User: The target is an Hpt domain-containing protein from Coriobacteriia: MDEKDIAILRNANIDYEDITDRFEGNEALYLKLAELFLSDPHMANIKAAFTEGNLGEAERESHALKGVAGNLSLTSLHQLATRMNDLLKAHDEQAATALLPQLDEAYSEAIQALRAVLGK

The starting antibody Fv is: VH: EVQLVESGGGLVQPGRSLRLSCTASGFKLKHFYVSWVRQAPGKGLEWVAEIQDELDDYHTEYAESVKGRFTISRDDSKSIVYLQMNSLRTEDTALYYCTRVFKLQFSGSDEFLGWMGVWGKGTTVTVSS VL: DIQMTQSPSSVSASVGDRVTITCRASQSIYSLLNWYQQKPGKAPKLLIYAASTLHSGVPSRFSGSGSGTDFTLTISSLQPEDFASYFCQQSYSYPYTFGGGTKVEME

Modelled complex:
Amino acid sequence: MDEKDIAILRNANIDYEDITDRFEGNEALYLKLAELFLSDPHMANIKAAFTEGNLGEAERESHALKGVAGNLSLTSLHQLATRMNDLLKAHDEQAATALLPQLDEAYSEAIQALRAVLGK
Amino acid sequence: EVQLVESGGGLVQPGRSLRLSCTASGFKLKHFYVSWVRQAPGKGLEWVAEIQDELDDYHTEYAESVKGRFTISRDDSKSIVYLQMNSLRTEDTALYYCTRVFKLQFSGSDEFLGWMGVWGKGTTVTVSS
Amino acid sequence: DIQMTQSPSSVSASVGDRVTITCRASQSIYSLLNWYQQKPGKAPKLLIYAASTLHSGVPSRFSGSGSGTDFTLTISSLQPEDFASYFCQQSYSYPYTFGGGTKVEME
Repeated sequence: MDEKDIAILRNANIDYEDITDRFEGNEALYLKLAELFLSDPHMANIKAAFTEGNLGEAERESHALKGVAGNLSLTSLHQLATRMNDLLKAHDEQAATALLPQLDEAYSEAIQALRAVLGK
Repeated sequence: EVQLVESGGGLVQPGRSLRLSCTASGFKLKHFYVSWVRQAPGKGLEWVAEIQDELDDYHTEYAESVKGRFTISRDDSKSIVYLQMNSLRTEDTALYYCTRVFKLQFSGSDEFLGWMGVWGKGTTVTVSS
Repeated sequence: DIQMTQSPSSVSASVGDRVTITCRASQSIYSLLNWYQQKPGKAPKLLIYAASTLHSGVPSRFSGSGSGTDFTLTISSLQPEDFASYFCQQSYSYPYTFGGGTKVEME
């Protein structure tokens, strides 16, 4: 990744230093996994689960999104997915519903940045 | 210079305890799982225990042969992993390696990659009367 | 527990030979198999992960193949530094398990 790509990641609160530490300079592996993330269904499944009132499914999907976001160093998305998962575990439906727009926004920003770096 | 350095091995009698330490340098320990792997003299490799990273809430797993006797723990602020070995037996005699485990979950899949990319030189534990 | 059966237990070979080592899992581990090299008195060293992906700095004469239960490590043209023991290891489920090892030694 060149300096332009790194700036795109940082502007979206994607932790480039964490990527470098975690992947030990294997940027090709990171980008391959980032490309797979572009079609990750977890955010859509969370929204569908809230619409259907299936908060057990929302909990499972937010846990998966938390894991993937952490692995890809998507700092904002990881923090919000963690909060969402914790609220659902605590059965705080009102707070979880209120958080959903922020979670979706963080997801969209991460996707947008990753598409830009991948040239898609 | 990514390194893991084990210490704390020695000669002990059966039933006694030892605590092994694994000191990490050149990388941020918090991003990685850490395993202990042992090798008895002239034998193959046996996985002993693993502690997961901060992201996965430091969950621990143990081989059945050591469960209830050994405890793995970590202090990421000091870049150290510990293996507390209680009720030692002669069959615990081995060279104990600390290993850094890189783990990666694929997006949209429950499959994950895991490999031991960094190994220490090991510390020897001998359990003998 | 997933048993890893590695064969042969040893092989005598000369520099330039093609060496093939096999590893069989007692159940499907998909492609979650790693290969390690260990020289006498040294720690193991990762060669291949995910059945077929070379770890950084590993020479291209090493290759891995297989999925499911049957896996192969191949050294296309043995070099003097390749005389060592080789271990497969599954990372699919706890407890992680290693094959019994294959010693590659000079003929």

Where do they meet?

Expert: The heavy-chain loops cover a mostly helical target site, with acidic Asp18, Asp21, Glu24 and Asp40 alongside hydrophobic Phe23, Leu33 and Leu36. Numbering is sequential along each chain. All structures and binding changes here are predictions, not measurements.

User: The first trial combines heavy-chain Phe32 to Ser and Gln105 to Tyr. The phenylalanine grazes target Arg22, the glutamine target Gly67 and Asn71. Stronger or weaker?

Expert: Predicted weaker. No reliable pose emerges to explain why, and neither substitution can be singled out.

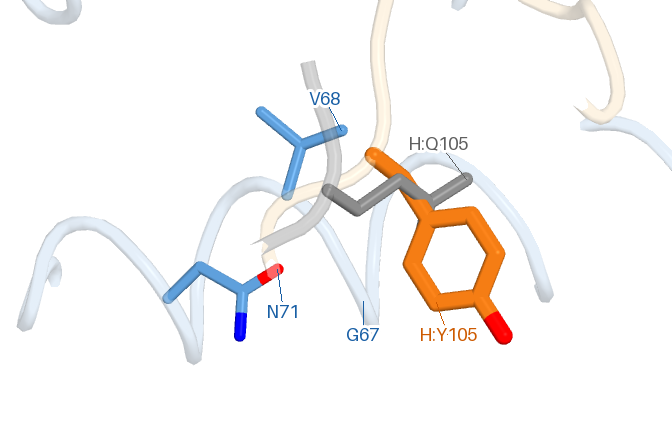
Heavy-chain Gln105 to Tyr near target Gly67, Val68 and Asn71, with the old side chain gray, the new orange and the target blue. Each close-up shows one of several predicted models, with close polar atoms joined by dashes; the discussion ignores those that don't recur across predictions.

User: Heavy-chain Trp115 brushes target Leu29. True or false: Trp115 to Phe weakens binding.

Expert: False; predicted binding barely shifts. Phenylalanine makes no lasting contact, suggesting a peripheral position. Tryptophan stays.

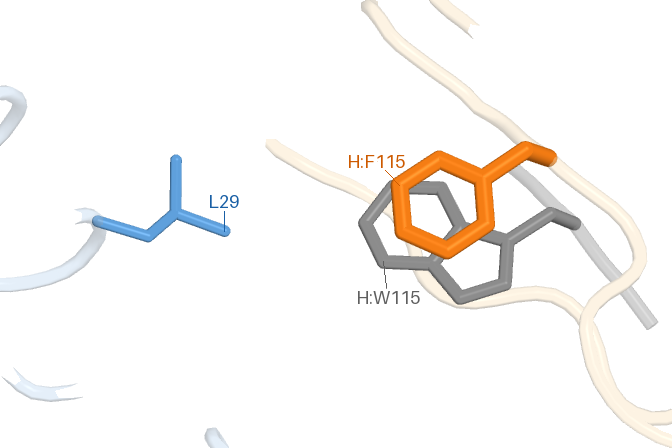
Heavy-chain Trp115 to Phe near target Leu29.

User: Gain, loss or no change from heavy-chain Phe32 to Glu, replacing the ring that grazes target Arg22?

Expert: A predicted loss. Without a dependable pose, the cause is unclear.

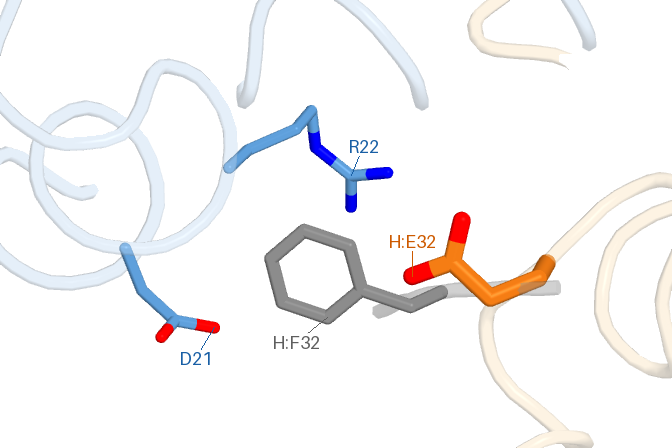
Heavy-chain Phe32 to Glu near target Asp21 and Arg22.

User: Heavy-chain Asp56, in CDR-H2, has no stable target partner. Would you expect Asp56 to Tyr to help?

Expert: Yes, it should help, and it is kept. Tyrosine lies against target Gly67 and hydrogen-bonds to Asn71. Glycine's lack of a side chain probably leaves room for the ring.

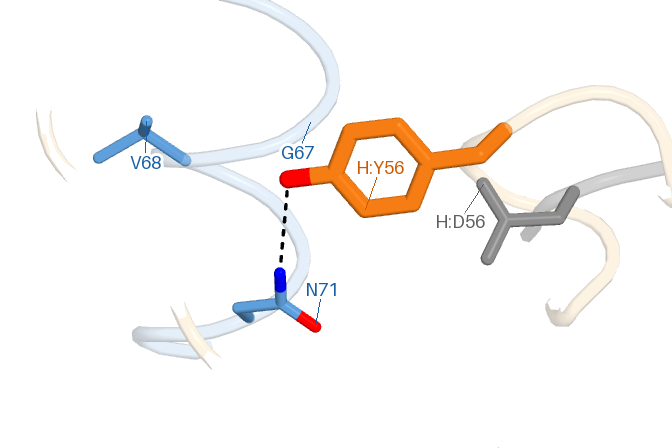
Heavy-chain Asp56 to Tyr near target Gly67, Val68 and Asn71.

User: Heavy-chain His31, in CDR-H1, contacts target Asp21 and hydrogen-bonds to Arg22. Is His31 to Tyr stronger or weaker than the best design so far?

Expert: Predicted stronger, so it carries forward. Tyrosine rests against both residues and target Asp18, hydrogen-bonding to the last. Its longer reach may fit this patch better.

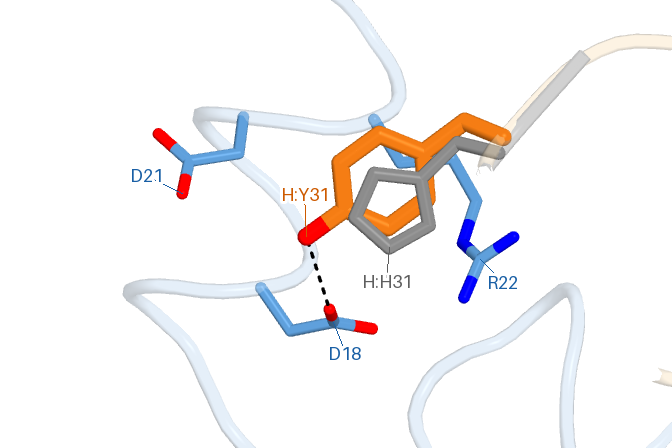
Heavy-chain His31 to Tyr near target Asp18, Asp21 and Arg22.

User: Heavy-chain Arg100, in CDR-H3, forms a salt bridge with target Glu24. True or false: Arg100 to Leu weakens binding.

Expert: True, it is predicted to be far weaker. The pose is uncertain, but losing the charge pair is a likely cause.

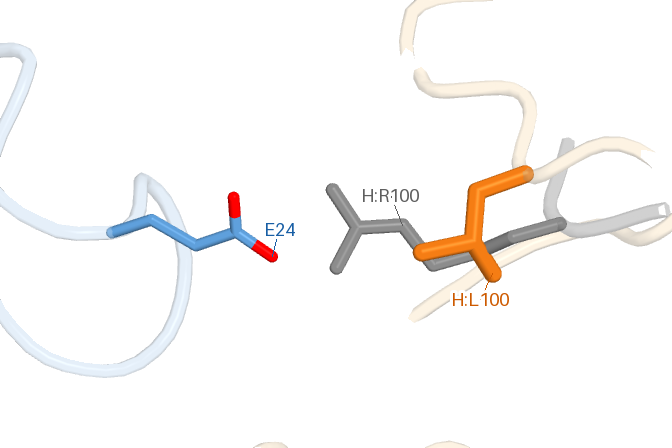
Heavy-chain Arg100 to Leu near target Glu24.

User: Heavy-chain Asp57 forms salt bridges with target Lys66 and Lys89. Gain, loss or no change from Asp57 to Leu?

Expert: A computed loss. Leucine finds no steady partner, presumably because these lysines favor a negative charge.

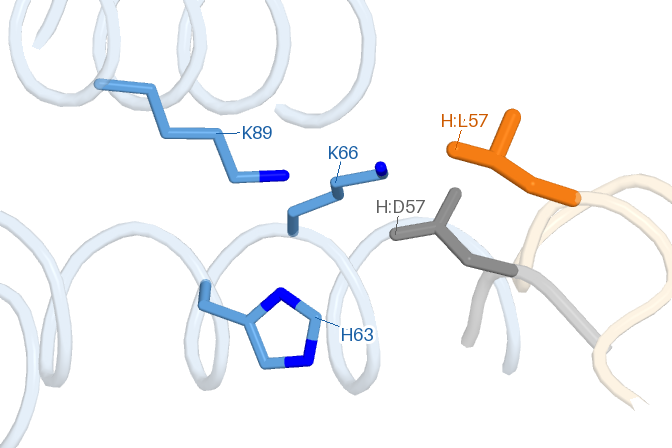
Heavy-chain Asp57 to Leu near target His63, Lys66 and Lys89.

User: Heavy-chain Ser107 now touches target Pro41 and His42. Would you expect Ser107 to Pro to help?

Expert: No, modelled engagement seems unaffected, so serine stays. Proline reaches target Leu33, Leu36, Phe37 and Val68, but heavy-chain Phe106 loses the last two, perhaps cancelling the benefit.

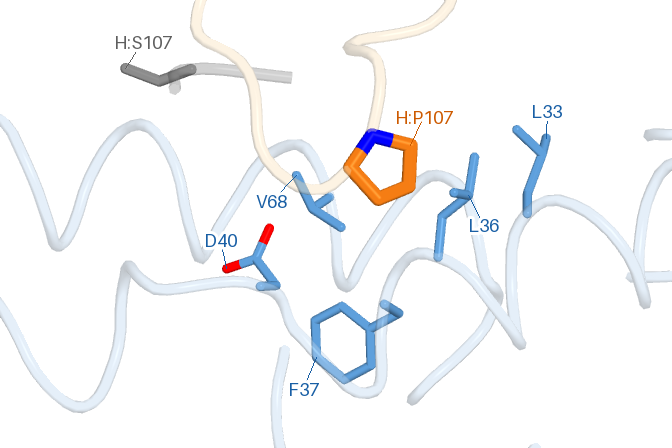
Heavy-chain Ser107 to Pro, old binder overlaid on the new pose, near target Leu33, Leu36, Phe37 and Val68.

User: Heavy-chain Tyr31 covers target Asp18, Asp21 and Arg22, while heavy-chain Phe106 meets target Leu33, Leu36, Phe37, Val68 and Leu72. Is Tyr31 to His with Phe106 to Leu stronger or weaker?

Expert: Predicted weaker. Histidine loses target Asp18, and leucine holds no contact. That fits the earlier preference for tyrosine, though either substitution could contribute.

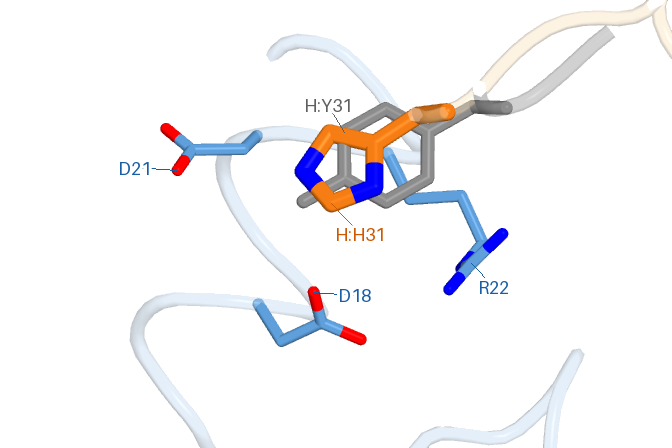
Heavy-chain Tyr31 to His near target Asp18, Asp21 and Arg22.

User: Heavy-chain Glu111 skims target Lys32. True or false: Glu111 to Arg weakens binding.

Expert: False; computed binding hardly moves, and glutamate stays. Arginine only brushes target Leu36 and Ser39, so charge seems to matter little here.

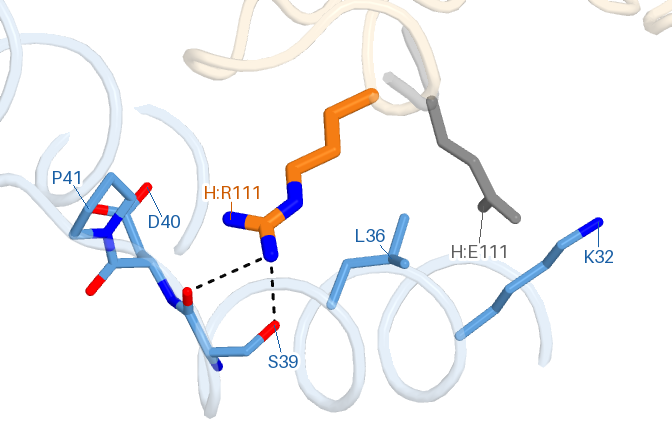
Heavy-chain Glu111 to Arg near target Lys32, Leu36 and Ser39.

User: Heavy-chain Ser109 lightly touches target Leu36. Gain, loss or no change from Ser109 to Gly?

Expert: No predicted change, so serine remains. Glycine gives up a contact that was probably worth little.

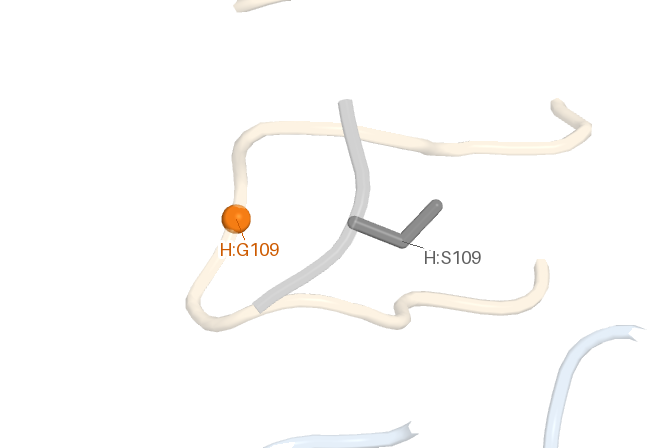
Heavy-chain Ser109 to Gly, old binder overlaid on the new pose, with no target residue close enough to draw.

User: Heavy-chain Leu55 sits against target Gly70 and Asn71. Would you expect Leu55 to Ile to help?

Expert: Yes, it is expected to help, and it is kept. Isoleucine retains both contacts and adds target Gly67 and His78. Branching nearer the backbone may suit this glycine-lined surface.

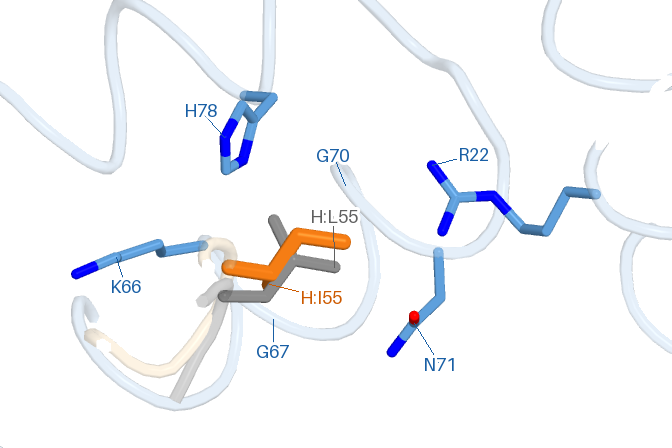
Heavy-chain Leu55 to Ile near target Gly67, Gly70, Asn71 and His78.

User: Heavy-chain Phe106 now contacts target Leu33 and Leu72, and heavy-chain Ser107 target His42. Is Phe106 to Leu with Ser107 to Pro stronger or weaker than the best design so far?

Expert: Predicted stronger, and both carry forward. Leucine just grazes target Leu33, while proline nestles against Leu33, Leu36, Phe37 and Val68. The backbone of heavy-chain Gly108 gains a hydrogen bond to target Asp40. A smaller neighbor may let proline use this hydrophobic patch without competition. However, heavy-chain position 55 has also changed since the trial of proline alone, so neither substitution earns sole credit.

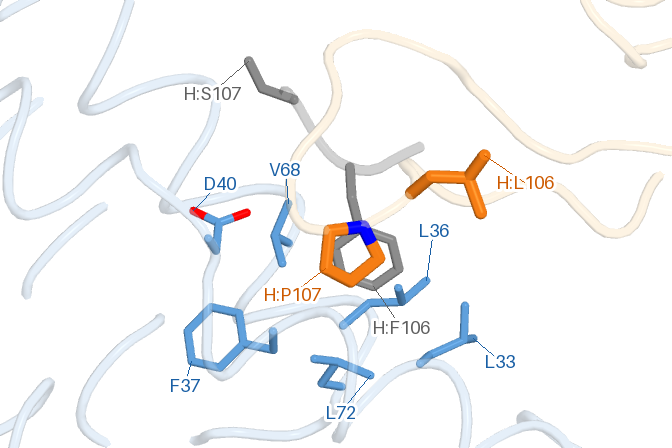
Heavy-chain Phe106 to Leu and Ser107 to Pro, old binder overlaid on the new pose, near target Leu33, Leu36, Phe37 and Val68.

User: Heavy-chain Ile55 rests on target Gly67, Gly70 and His78. True or false: Ile55 to Gln weakens binding.

Expert: True, predicted binding falls sharply. Glutamine makes a backbone hydrogen bond with target Lys66 and also bonds to Asn71, while heavy-chain Tyr56 loses its own bond to that asparagine. The new polar contacts apparently cannot replace the lost packing.

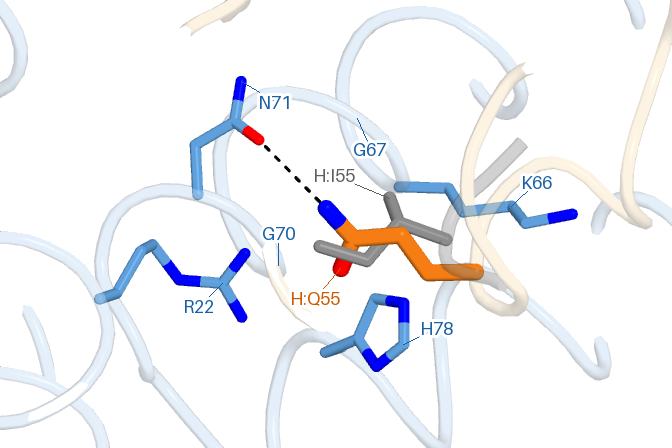
Heavy-chain Ile55 to Gln near target Lys66, Gly67, Gly70 and Asn71.

User: Gain, loss or no change from heavy-chain Ile55 to Glu with Gly108 to Arg? Isoleucine has those same contacts, and glycine's backbone bonds to target Asp40.

Expert: A large predicted loss. Glutamate contacts target Lys66 and Gly67 and hydrogen-bonds to His78, but heavy-chain Tyr56 loses its partners. Arginine merely brushes target Pro41, and the Asp40 bond disappears. Either disruption could be responsible.

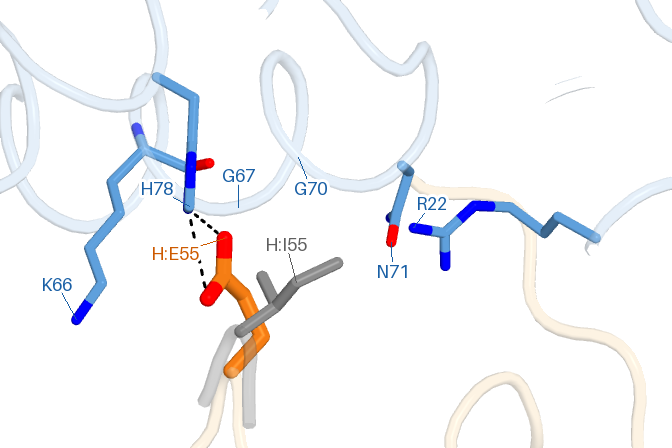
Heavy-chain Ile55 to Glu near target Lys66, Gly67 and His78.

User: Heavy-chain Leu104 touches target Phe23, Leu33 and Asn71. Would you expect Leu104 to Asn to help?

Expert: No, predicted engagement is about the same, so leucine stays. Asparagine loses target Phe23 but hydrogen-bonds to the backbone of Asn71, plausibly an even trade.

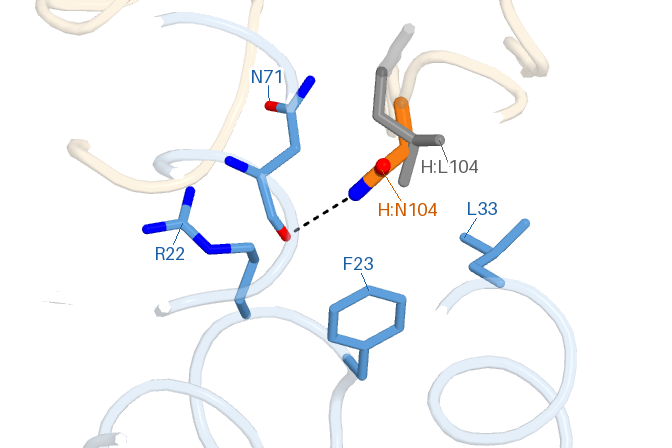
Heavy-chain Leu104 to Asn near target Phe23, Leu33 and Asn71.

User: Heavy-chain Phe27 grazes target Glu24, and heavy-chain Ile55 covers target Gly67, Gly70 and His78. Is Phe27 to Asn with Ile55 to Tyr stronger or weaker?

Expert: Far weaker in the prediction. Asparagine has no steady contact. Tyrosine keeps isoleucine's partners and hydrogen-bonds to target His78, yet heavy-chain Tyr56 loses target Gly67 and Asn71. Crowding is plausible, though this trial does not separate the substitutions.

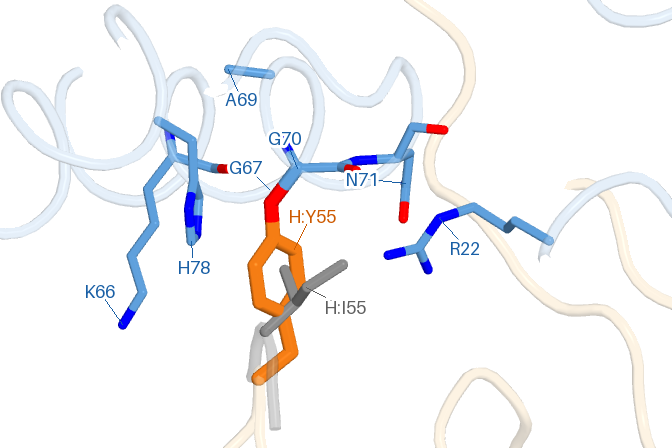
Heavy-chain Ile55 to Tyr near target Gly67, Gly70, Asn71 and His78.

User: Which design ranks best overall?

Expert: The one carrying heavy-chain His31 to Tyr, Leu55 to Ile, Asp56 to Tyr, Phe106 to Leu and Ser107 to Pro, with the light-chain sequence unchanged. It is predicted to bind far better than the start, with a confidently modelled interface.

Its sequence is: VH: EVQLVESGGGLVQPGRSLRLSCTASGFKLKYFYVSWVRQAPGKGLEWVAEIQDEIYDYHTEYAESVKGRFTISRDDSKSIVYLQMNSLRTEDTALYYCTRVFKLQLPGSDEFLGWMGVWGKGTTVTVSS VL: DIQMTQSPSSVSASVGDRVTITCRASQSIYSLLNWYQQKPGKAPKLLIYAASTLHSGVPSRFSGSGSGTDFTLTISSLQPEDFASYFCQQSYSYPYTFGGGTKVEME

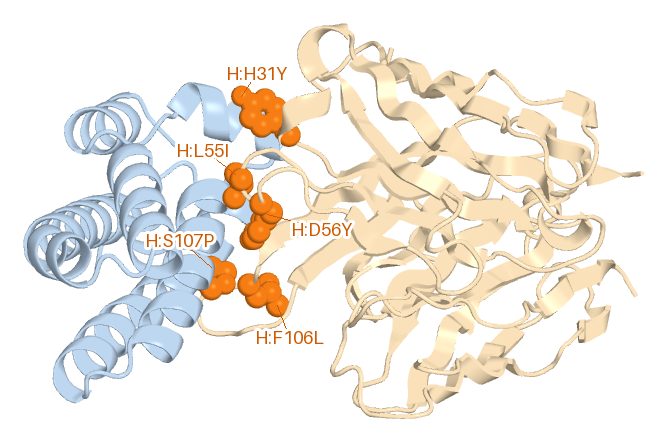
The final complex, target pale blue and binder pale orange, with side chains that differ from the start as orange spheres.

User: What does this target want from a binder?

Expert: The predictions favor matched charges: heavy-chain Arg100 against target Glu24, and heavy-chain Asp57 against target Lys66. They favor aromatic rings at heavy-chain Tyr31, reaching target Asp18, and heavy-chain Tyr56, spanning target Gly67 and Asn71. Compact nonpolar side chains suit two spots: heavy-chain Ile55 over target Gly67, Gly70 and His78, and heavy-chain Pro107, paired with Leu106, on the hydrophobic patch around target Phe37. Beside it, heavy-chain Gly108 offers its backbone to target Asp40.

The substitutions at heavy-chain positions 104, 109, 111 and 115 make little computed difference. The predictions argue against removing the salt bridges, making heavy-chain Phe32 acidic, or putting polar or bulky residues at heavy-chain position 55, where new hydrogen bonds repeatedly accompany the loss of the one made by neighboring Tyr56.